User: The target is a bacterial DUF86 domain-containing protein.

Target sequence: MNPKKTERKLLTRMIWIGKTLTILESLPLDNYEAFVADEGKLLNAKGYLRRGIESLLDLGKCILENHFSIIVFQYQEIPVKLEENAVLTKKESALLKILANYCEYLTNSFEEIDKEELYTICKQQMDNLWQIKSAYSRWIEDNFQTAHILH

Starting minibinder: MSSFERRLRRIRRRSGDSSFLRVIERRAEEIYERVERNRDELMSSDSLEEMIEEIVELMLELADVPFNEETFEAWDALMDMQDEIDELQDEA

Co-folded model of the target and the binder:
């Protein structure tokens, strides 16, 4: 694929990731009672978490397919392939593997995840989500000439 | 008629005309219809690039809409359309 077309895809997806993680982070992750006080917001939190993880995996897939010409069929392949191609460090790949498992869990067990478990996952994983976004920003800066993509 | 097309047609008949998300969905449907009408014809790389630019514009506009499951589904559809048109452009 033309490098400029690849860059356009990556930048657009980075904007979406940033918006999604910001909305998730706006939840009261430091106050359990506030987190569970609004049933509508609690239901939205499950969706935001799953979609936040999906957006990170989708960007990784986009890098593999459009830059490296590597086709992946399952989310679990993405962290491994990104590490093998030096997009992610070993530590970052391990974080993304954990996130991919949560994404599957949130998809398959959506109704069974209680509010205490959801709060715990959101609180523990919020920094990890931002670390993966930051890792993608680092890689994009190193491989494309646009200085403004990371704001 | 696909299940996706029937669902969009029913939603259009029921939704108001002031919803920003509904405007984005309508514009996305128009791009889809242009691709389907012209699937058997040679489309120029410039015409396909214009469609990709329109899809990117819709994706950026969608990022400013309040997030819900419909917003995420629209994002997925726009990504799929962008990928499909990119493949057509690479073949052209």
């Amino acid at each position: 694929m033309n490098p400029k077309k690849t860059e356009r895809k990556l930048l657009t997806r980075m904007i979406w990731i940033g918006k999604t993680l910001t909305i998730l982070e706006s939840l009261p992750l430091d106050n359990y009672e506030a987190f569970v006080a609004d049933e509508g917001k609690l239901l939205n939190a499950k969706g935001y978490l799953r979609r936040g993880i999906e957006s990170l995996l989708d960007l990784g897939k986009c890098i593999l397919e459009n830059h490296f010409s590597i086709i992946v069929f399952q989310y679990q392949e993405i962290p491994v392939k990104l590490e093998e191609n030096a997009v992610l460090t070993k530590k970052e790949s391990a974080l993304l593997k954990i996130l991919a498992n949560y994404c599957e869990y949130l998809t398959n067990s959506f109704e069974e995840i209680d509010k205490e478990e959801l709060y715990t996952i959101c609180k523990q994983q919020m920094d990890n989500l931002w670390q993966i976004k930051s890792a993608y920003s680092r890689w994009i800066e190193d491989n494309f000439q646009t200085a403004h993509i990371l704001h | 008629m696909s299940s996706f097309e029937r669902r969009l047609r029913r939603i259009r008949r029921r939704s108001g005309d002031s919803s920003f998300l509904r405007v984005i969905e309508r514009r996305a449907e128009e791009i889809y219809e242009r691709v389907e009408r012209n699937r058997d014809e040679l489309m120029s790389s410039d015409s396909l690039e214009e469609m990709i630019e329109e899809i990117v514009e819709l994706m950026l506009e969608l990022a400013d809409v309040p997030f819900n499951e419909e917003t995420f589904e629209a994002w997925d559809a726009l990504m799929d359309m962008q990928d499909e048109i990119d493949e057509l452009q690479d073949e052209a």

Reply: Every structure and every effect on binding discussed here is predicted by computation, not measured.

User: The first step makes I52A, E69L and Q82F in the binder. I52 grazes target R8, E69 forms a salt bridge with R51, and Q82 lies against K9 and hydrogen-bonds to R13. What happens?

Reply: The variant scores far below the start, which remains the template, the design we build on. No reliable binding mode emerges. Losing the salt bridge may matter, but the mutations cannot be judged separately.

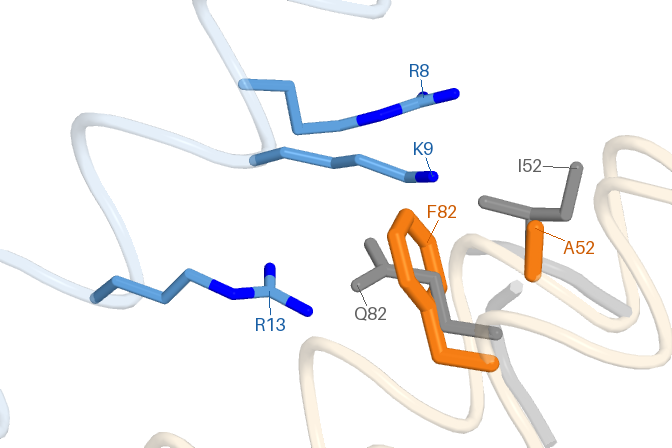
Q82F and I52A on the earlier design's pose near target R8, K9 and R13, with old side chains gray, new ones orange and target residues blue. Here and below, any dashes link polar atoms that lie close in one sampled model; the discussion ignores those that don't recur across predictions.

User: What about Q82F with M79Q and D86L? M79 rests on target R13, while D86 touches M1 and pairs with K5 and K9.

Reply: This set is predicted to stabilize the complex and becomes the template. Q79 keeps the R13 contact and hydrogen-bonds to target T12, F82 lies against R8 and T12, and L86 against K5, R8 and K9. Lysine and arginine have long hydrocarbon stems, which probably suit these nonpolar partners. Binder E87 also comes to rest on K5.

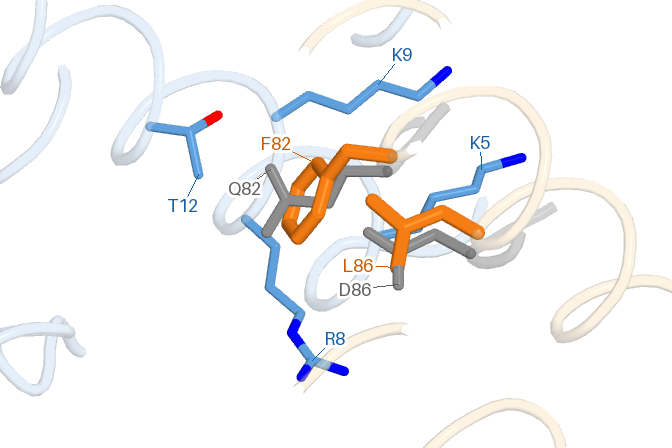
D86L and Q82F near target K5, R8, K9 and T12, with the old binder laid onto the new pose.

User: Next come E49K and E87L. E49 pairs with target R8, and E87 with K5 and K9.

Reply: They are predicted to be highly damaging, leaving no trustworthy pose. Both remove acids facing positive residues, and K49 might also repel R8.

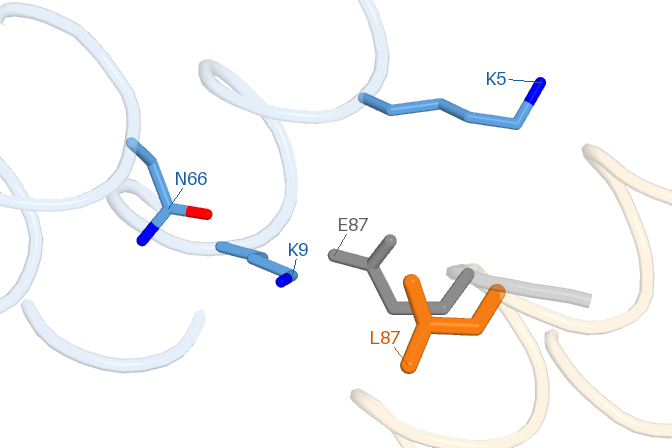
E87L with target K5, K9 and N66.

User: And Q79I with F82W? Q79 contacts target T12 and R13, and F82 covers R8 and T12.

Reply: The pair scores far below the template, and the binder's placement is uncertain. Isoleucine cannot make the side-chain hydrogen bond, and tryptophan may be too bulky here.

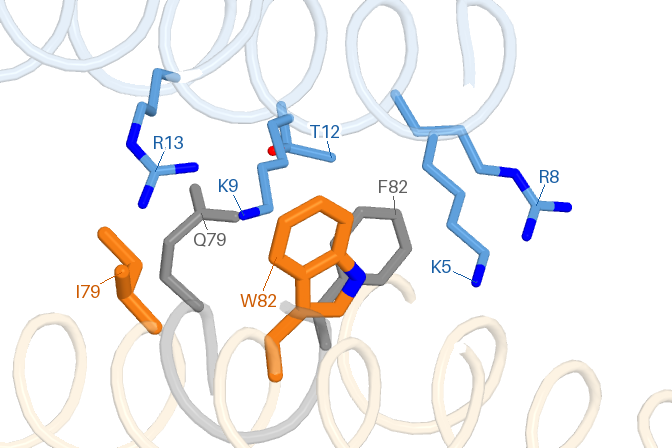
F82W and Q79I amid target K5, R8, K9, T12 and R13.

User: Now A63K, F67L and F82Q. A63 touches target K19. F67, in a loop, lies on W16, K19 and I23, its backbone hydrogen-bonded to Y48. F82 still covers R8 and T12.

Reply: These are predicted to destabilize the complex. K63 reaches target I15 and makes a backbone hydrogen bond to K19, L67 preserves the loop's contacts, and Q82 hydrogen-bonds to T12 but leaves R8. The cost may come from losing the ring at 82 or putting a positive charge beside K19.

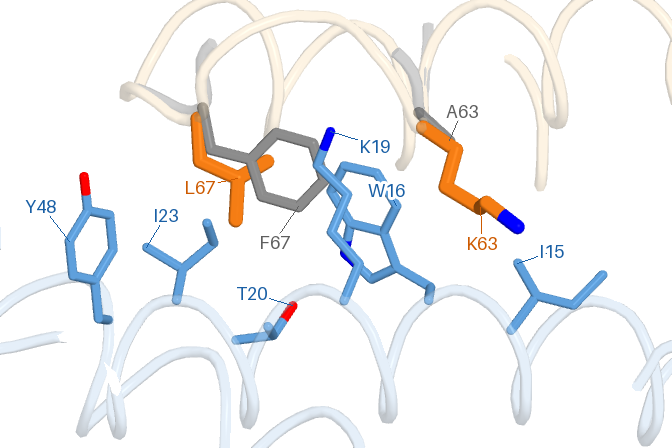
F67L and A63K near target I15, W16, K19, T20, I23 and Y48.

User: How do L60I, F82A and E87A fare? L60 has no lasting target contact, while F82 and E87 together engage target K5, R8, K9 and T12.

Reply: Severe damage is predicted, with no dependable pose. Alanines probably strip too much packing and charge from this patch.

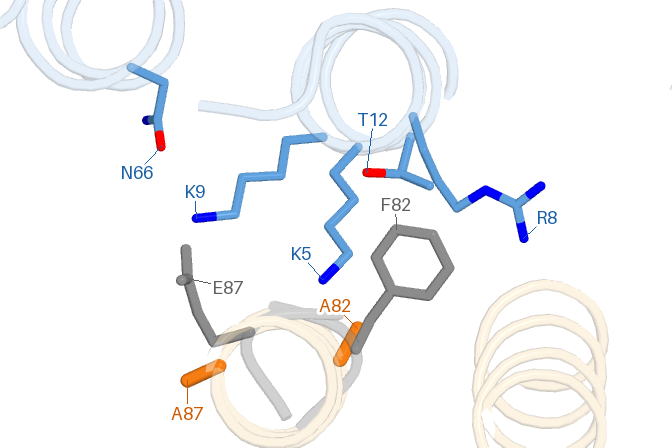
E87A and F82A beside target K5, R8, K9, T12 and N66.

User: Suppose F67L is paired with A63L, replacing the loop's ring on target W16, K19 and I23 and the alanine against K19.

Reply: That is predicted to be advantageous, and it becomes the template. L63 spreads over target I15, W16 and K19, with a backbone hydrogen bond to K19. L67 keeps W16, I23 and the Y48 bond, and binder E69 gains a salt bridge to R50. Leucine at 63 plausibly fills hydrophobic space that alanine leaves open, though neither mutation is tested alone.

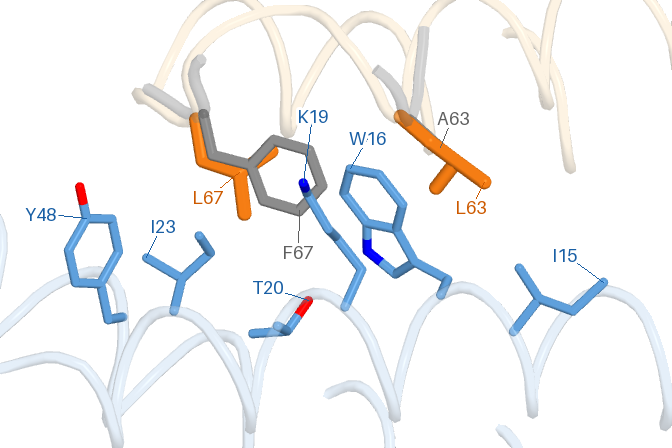
F67L and A63L against target I15, W16, K19, T20, I23 and Y48.

User: What of E50A and E73D? E50 makes no steady target contact, and E73 pairs with target R51.

Reply: They are predicted to be tolerated, scoring level with the template, which stays. A50 remains off the interface, and the shorter D73 still reaches R51.

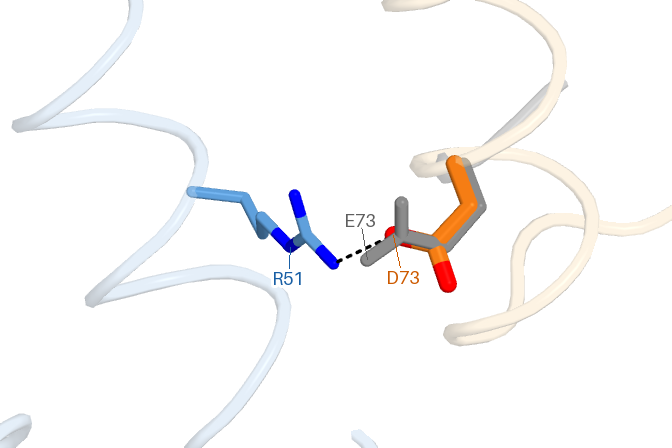
E73D beside target R51.

User: The next step is Q79E with E87N. In this template Q79 lies on target R13 and hydrogen-bonds to D58, while E87 bridges K5 and K9.

Reply: It scores far below the template. E79 touches target W16 and pairs with R13, but sits near the equally negative D58. N87 only brushes the lysines. Repulsion and lost salt bridges could both contribute.

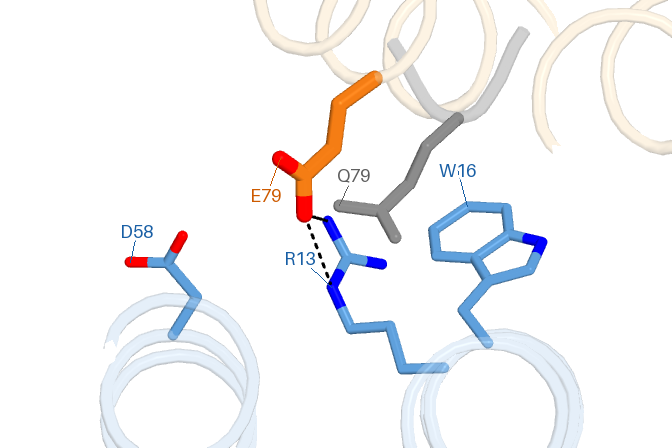
Q79E among target R13, W16 and D58.

User: And L48Y with I85L? Neither original residue consistently touches the target.

Reply: The pair is predicted to destabilize the complex greatly. The new residues also stay off the target, though binder D90 loses target N2. The contacts don't explain so large a drop, but the binder's own helix packing might be disturbed.

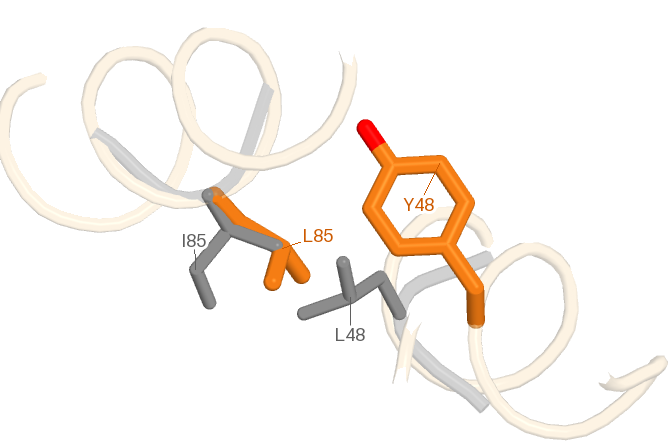
L48Y and I85L, with no target residue close enough to draw.

User: What if L48Y comes with R14S and E73D? R14, like L48, is off the interface, and E73 pairs with target R51.

Reply: This scores below the template. S14 makes no contact, Y48 on the binder grazes target R8, and D73 holds R51, while binder D90 loses N2 and its packing on K5. L48Y is the suspect, since both variants carrying it fall, but it is never isolated.

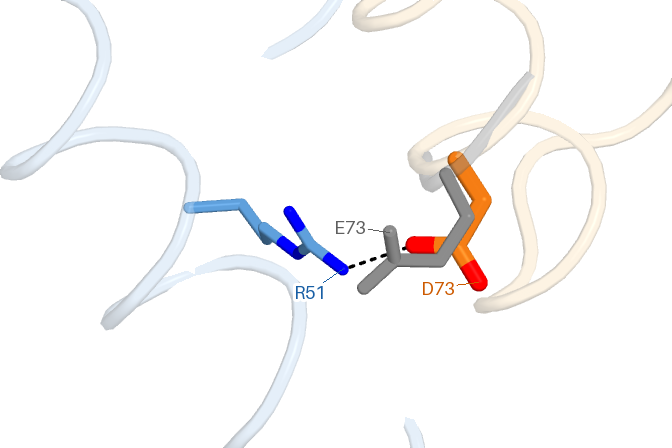
E73D next to target R51.

User: Consider D17G, V56L and E87D. D17 and V56 have no steady target partners, and E87 bridges target K5 and K9.

Reply: The predicted effect is neutral, so the template is unchanged. G17 stays clear, L56 skims target T12, and D87 retains both salt bridges. Charge seems to matter more than length at 87.

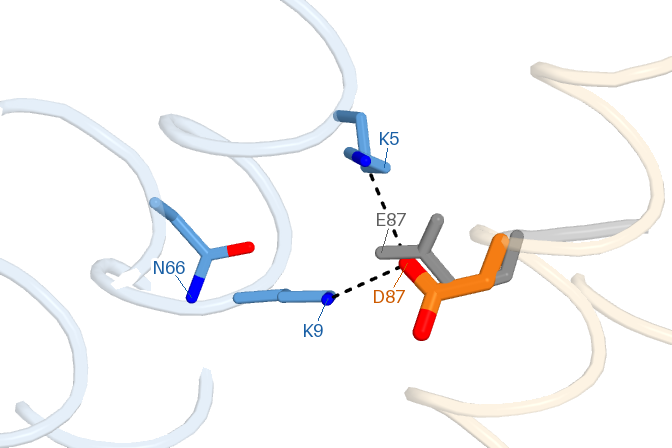
E87D with target K5, K9 and N66.

User: Then E87Q and D90W? E87 pairs with those lysines, and D90 pairs with target K5 and hydrogen-bonds to N2.

Reply: The prediction is a heavy destabilization. Q87 only hydrogen-bonds to K5, and W90 settles on target M1 and N2. That packing apparently cannot replace the salt bridges.

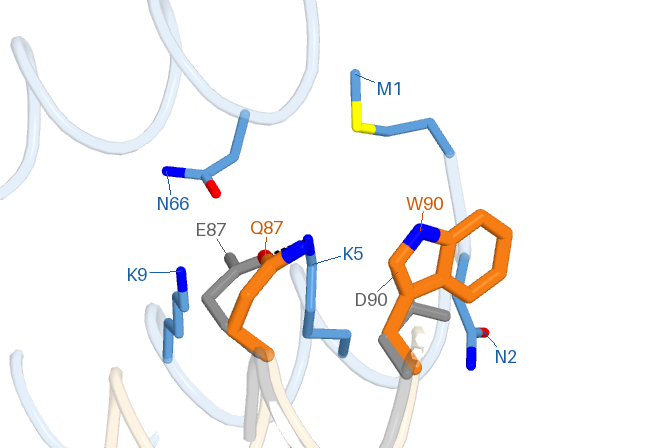
D90W and E87Q near target M1, N2, K5, K9 and N66.

User: How about E49Y, L86Q and D90K? E49 pairs with target R8, L86 lies across K5, R8 and K9, and D90 holds N2 and K5.

Reply: These are predicted to be very damaging, and the binder moves to a different pose. Y49 meets target E39 and L43, Q86 brushes G40 and K41, and K90 has no steady partner. The original positive patch probably no longer suits a binder short of these acids and the leucine.

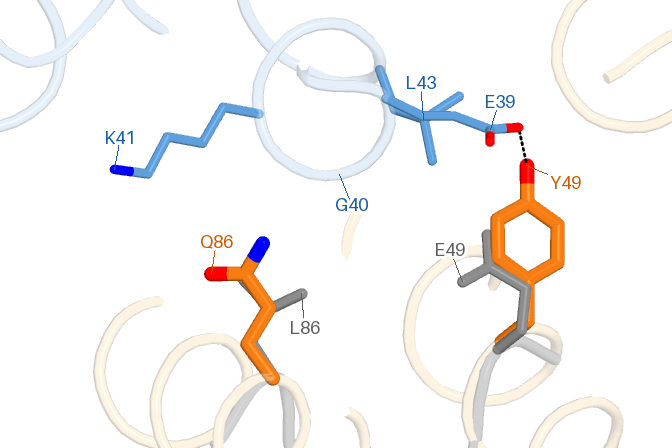
L86Q and E49Y near target E39, G40, K41 and L43, with the old binder laid onto the new pose.

User: L63A and Q79M restore starting residues. L63 covers target I15, W16 and K19, and Q79 contacts R13 and D58. What follows?

Reply: The variant scores far below the template. A63 touches only K19, and M79 keeps R13 without the D58 hydrogen bond. This suggests that at least one of L63 and Q79 matters.

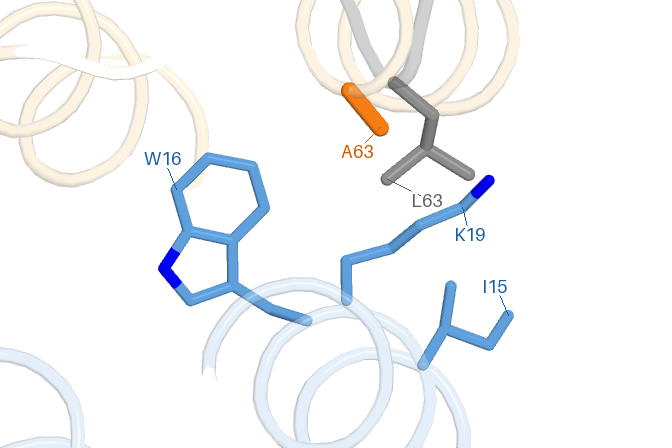
L63A by target I15, W16 and K19.

User: Next are E49G, E69H and F72Q. E49 pairs with target R8, E69 with R50 and R51, and F72 nestles among W16, T20, Y48 and R51.

Reply: A large destabilization is predicted. G49 and H69 lose steady contact, Q72 touches only R51, and binder E73 also lets go of R51. Aromatic packing and charge pairing vanish together, so their shares are unclear.

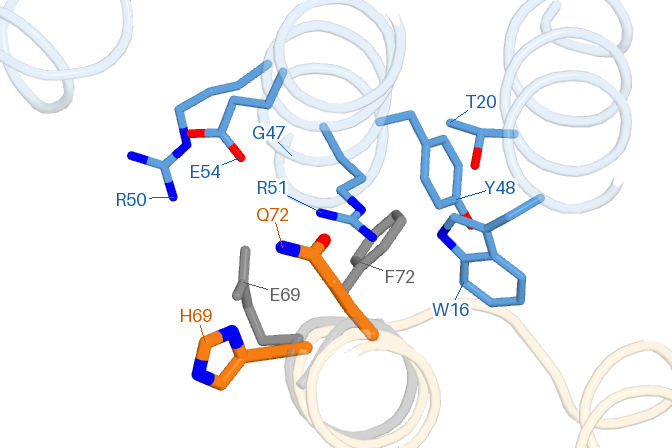
F72Q and E69H among target W16, T20, G47, Y48, R50, R51 and E54.

User: And Q79L with L88Y? Q79 engages target R13 and D58, while L88 has no regular target contact.

Reply: The pair is predicted to be damaging. L79 still lies on R13 but cannot hydrogen-bond to D58, and Y88 stays off the interface. The missing polar contact is a likely cause.

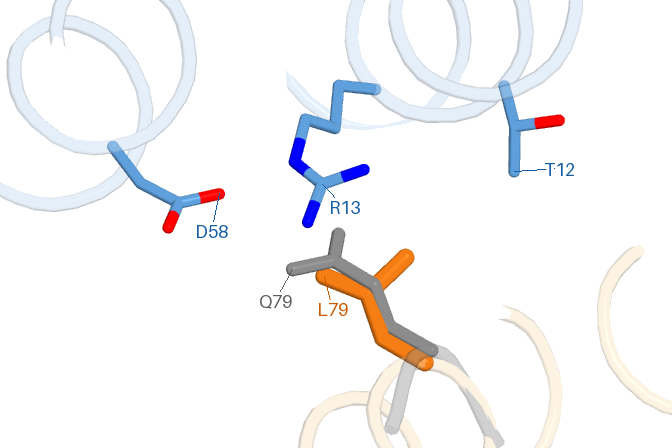
Q79L near target T12, R13 and D58.

User: What about Q79W, F82Y and D83E? Q79 contacts target R13 and D58, F82 covers R8 and T12, and D83 touches K9 and pairs with R13.

Reply: They score far below the template, without a credible pose. Every side chain grows, so crowding is plausible.

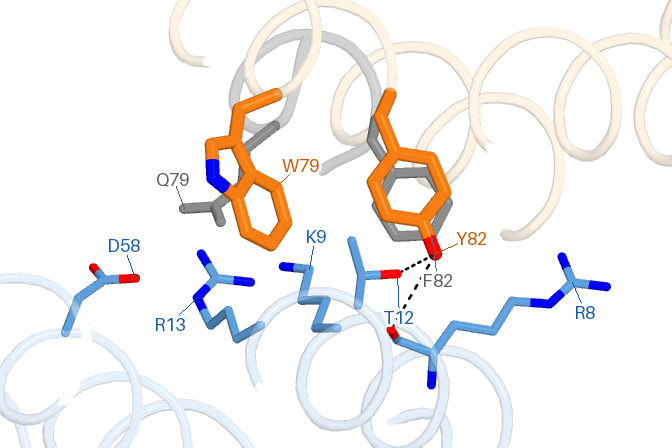
F82Y and Q79W amid target R8, K9, T12, R13 and D58.

User: Which design is best overall?

Reply: The template from the seventh step, carrying A63L, F67L, M79Q, Q82F and D86L. It scores far above the start, with a confidently predicted interface.

Final sequence: MSSFERRLRRIRRRSGDSSFLRVIERRAEEIYERVERNRDELMSSDSLEEMIEEIVELMLELLDVPLNEETFEAWDALQDMFDEILELQDEA

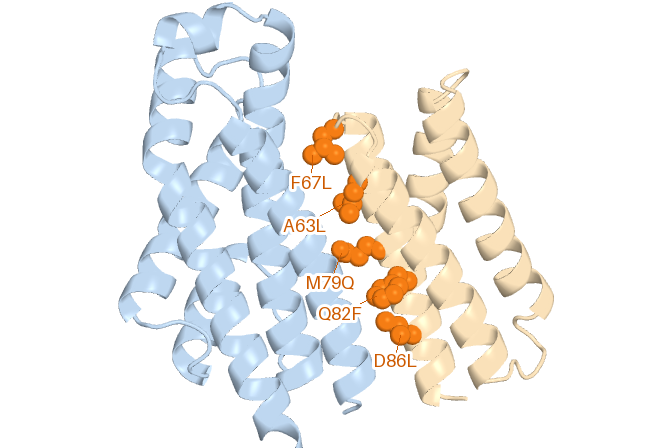
The whole final complex, with the target pale blue, the binder pale orange and side chains that differ from the start as orange spheres.

User: What does this target want from a binder?

Reply: The predictions favor nonpolar packing flanked by acids, though every inference rests on mutations made in groups. Binder L63, L67, F72 and W75 cover the patch around target W16, while F82 and L86 lie along the helix bearing K5, R8, K9 and T12. Position 79 seems best served by glutamine, a neutral hydrogen-bond donor between target R13 and D58.

Acids are favored at binder 49 for target R8, at 69, 73 and 76 for the R50 and R51 region, at 83 for R13, and at 87 and 90 for the lysines near the N-terminus. Aspartate appears as acceptable as glutamate at 73 and 87.

The predictions argue against neutralizing or reversing the acids at 49, 69, 87 and 90, shrinking the side chains at 63, 72 or 82, using larger rings at 82, and placing an acid or a hydrophobic residue at 79. Positions off the interface, such as 48, also deserve caution.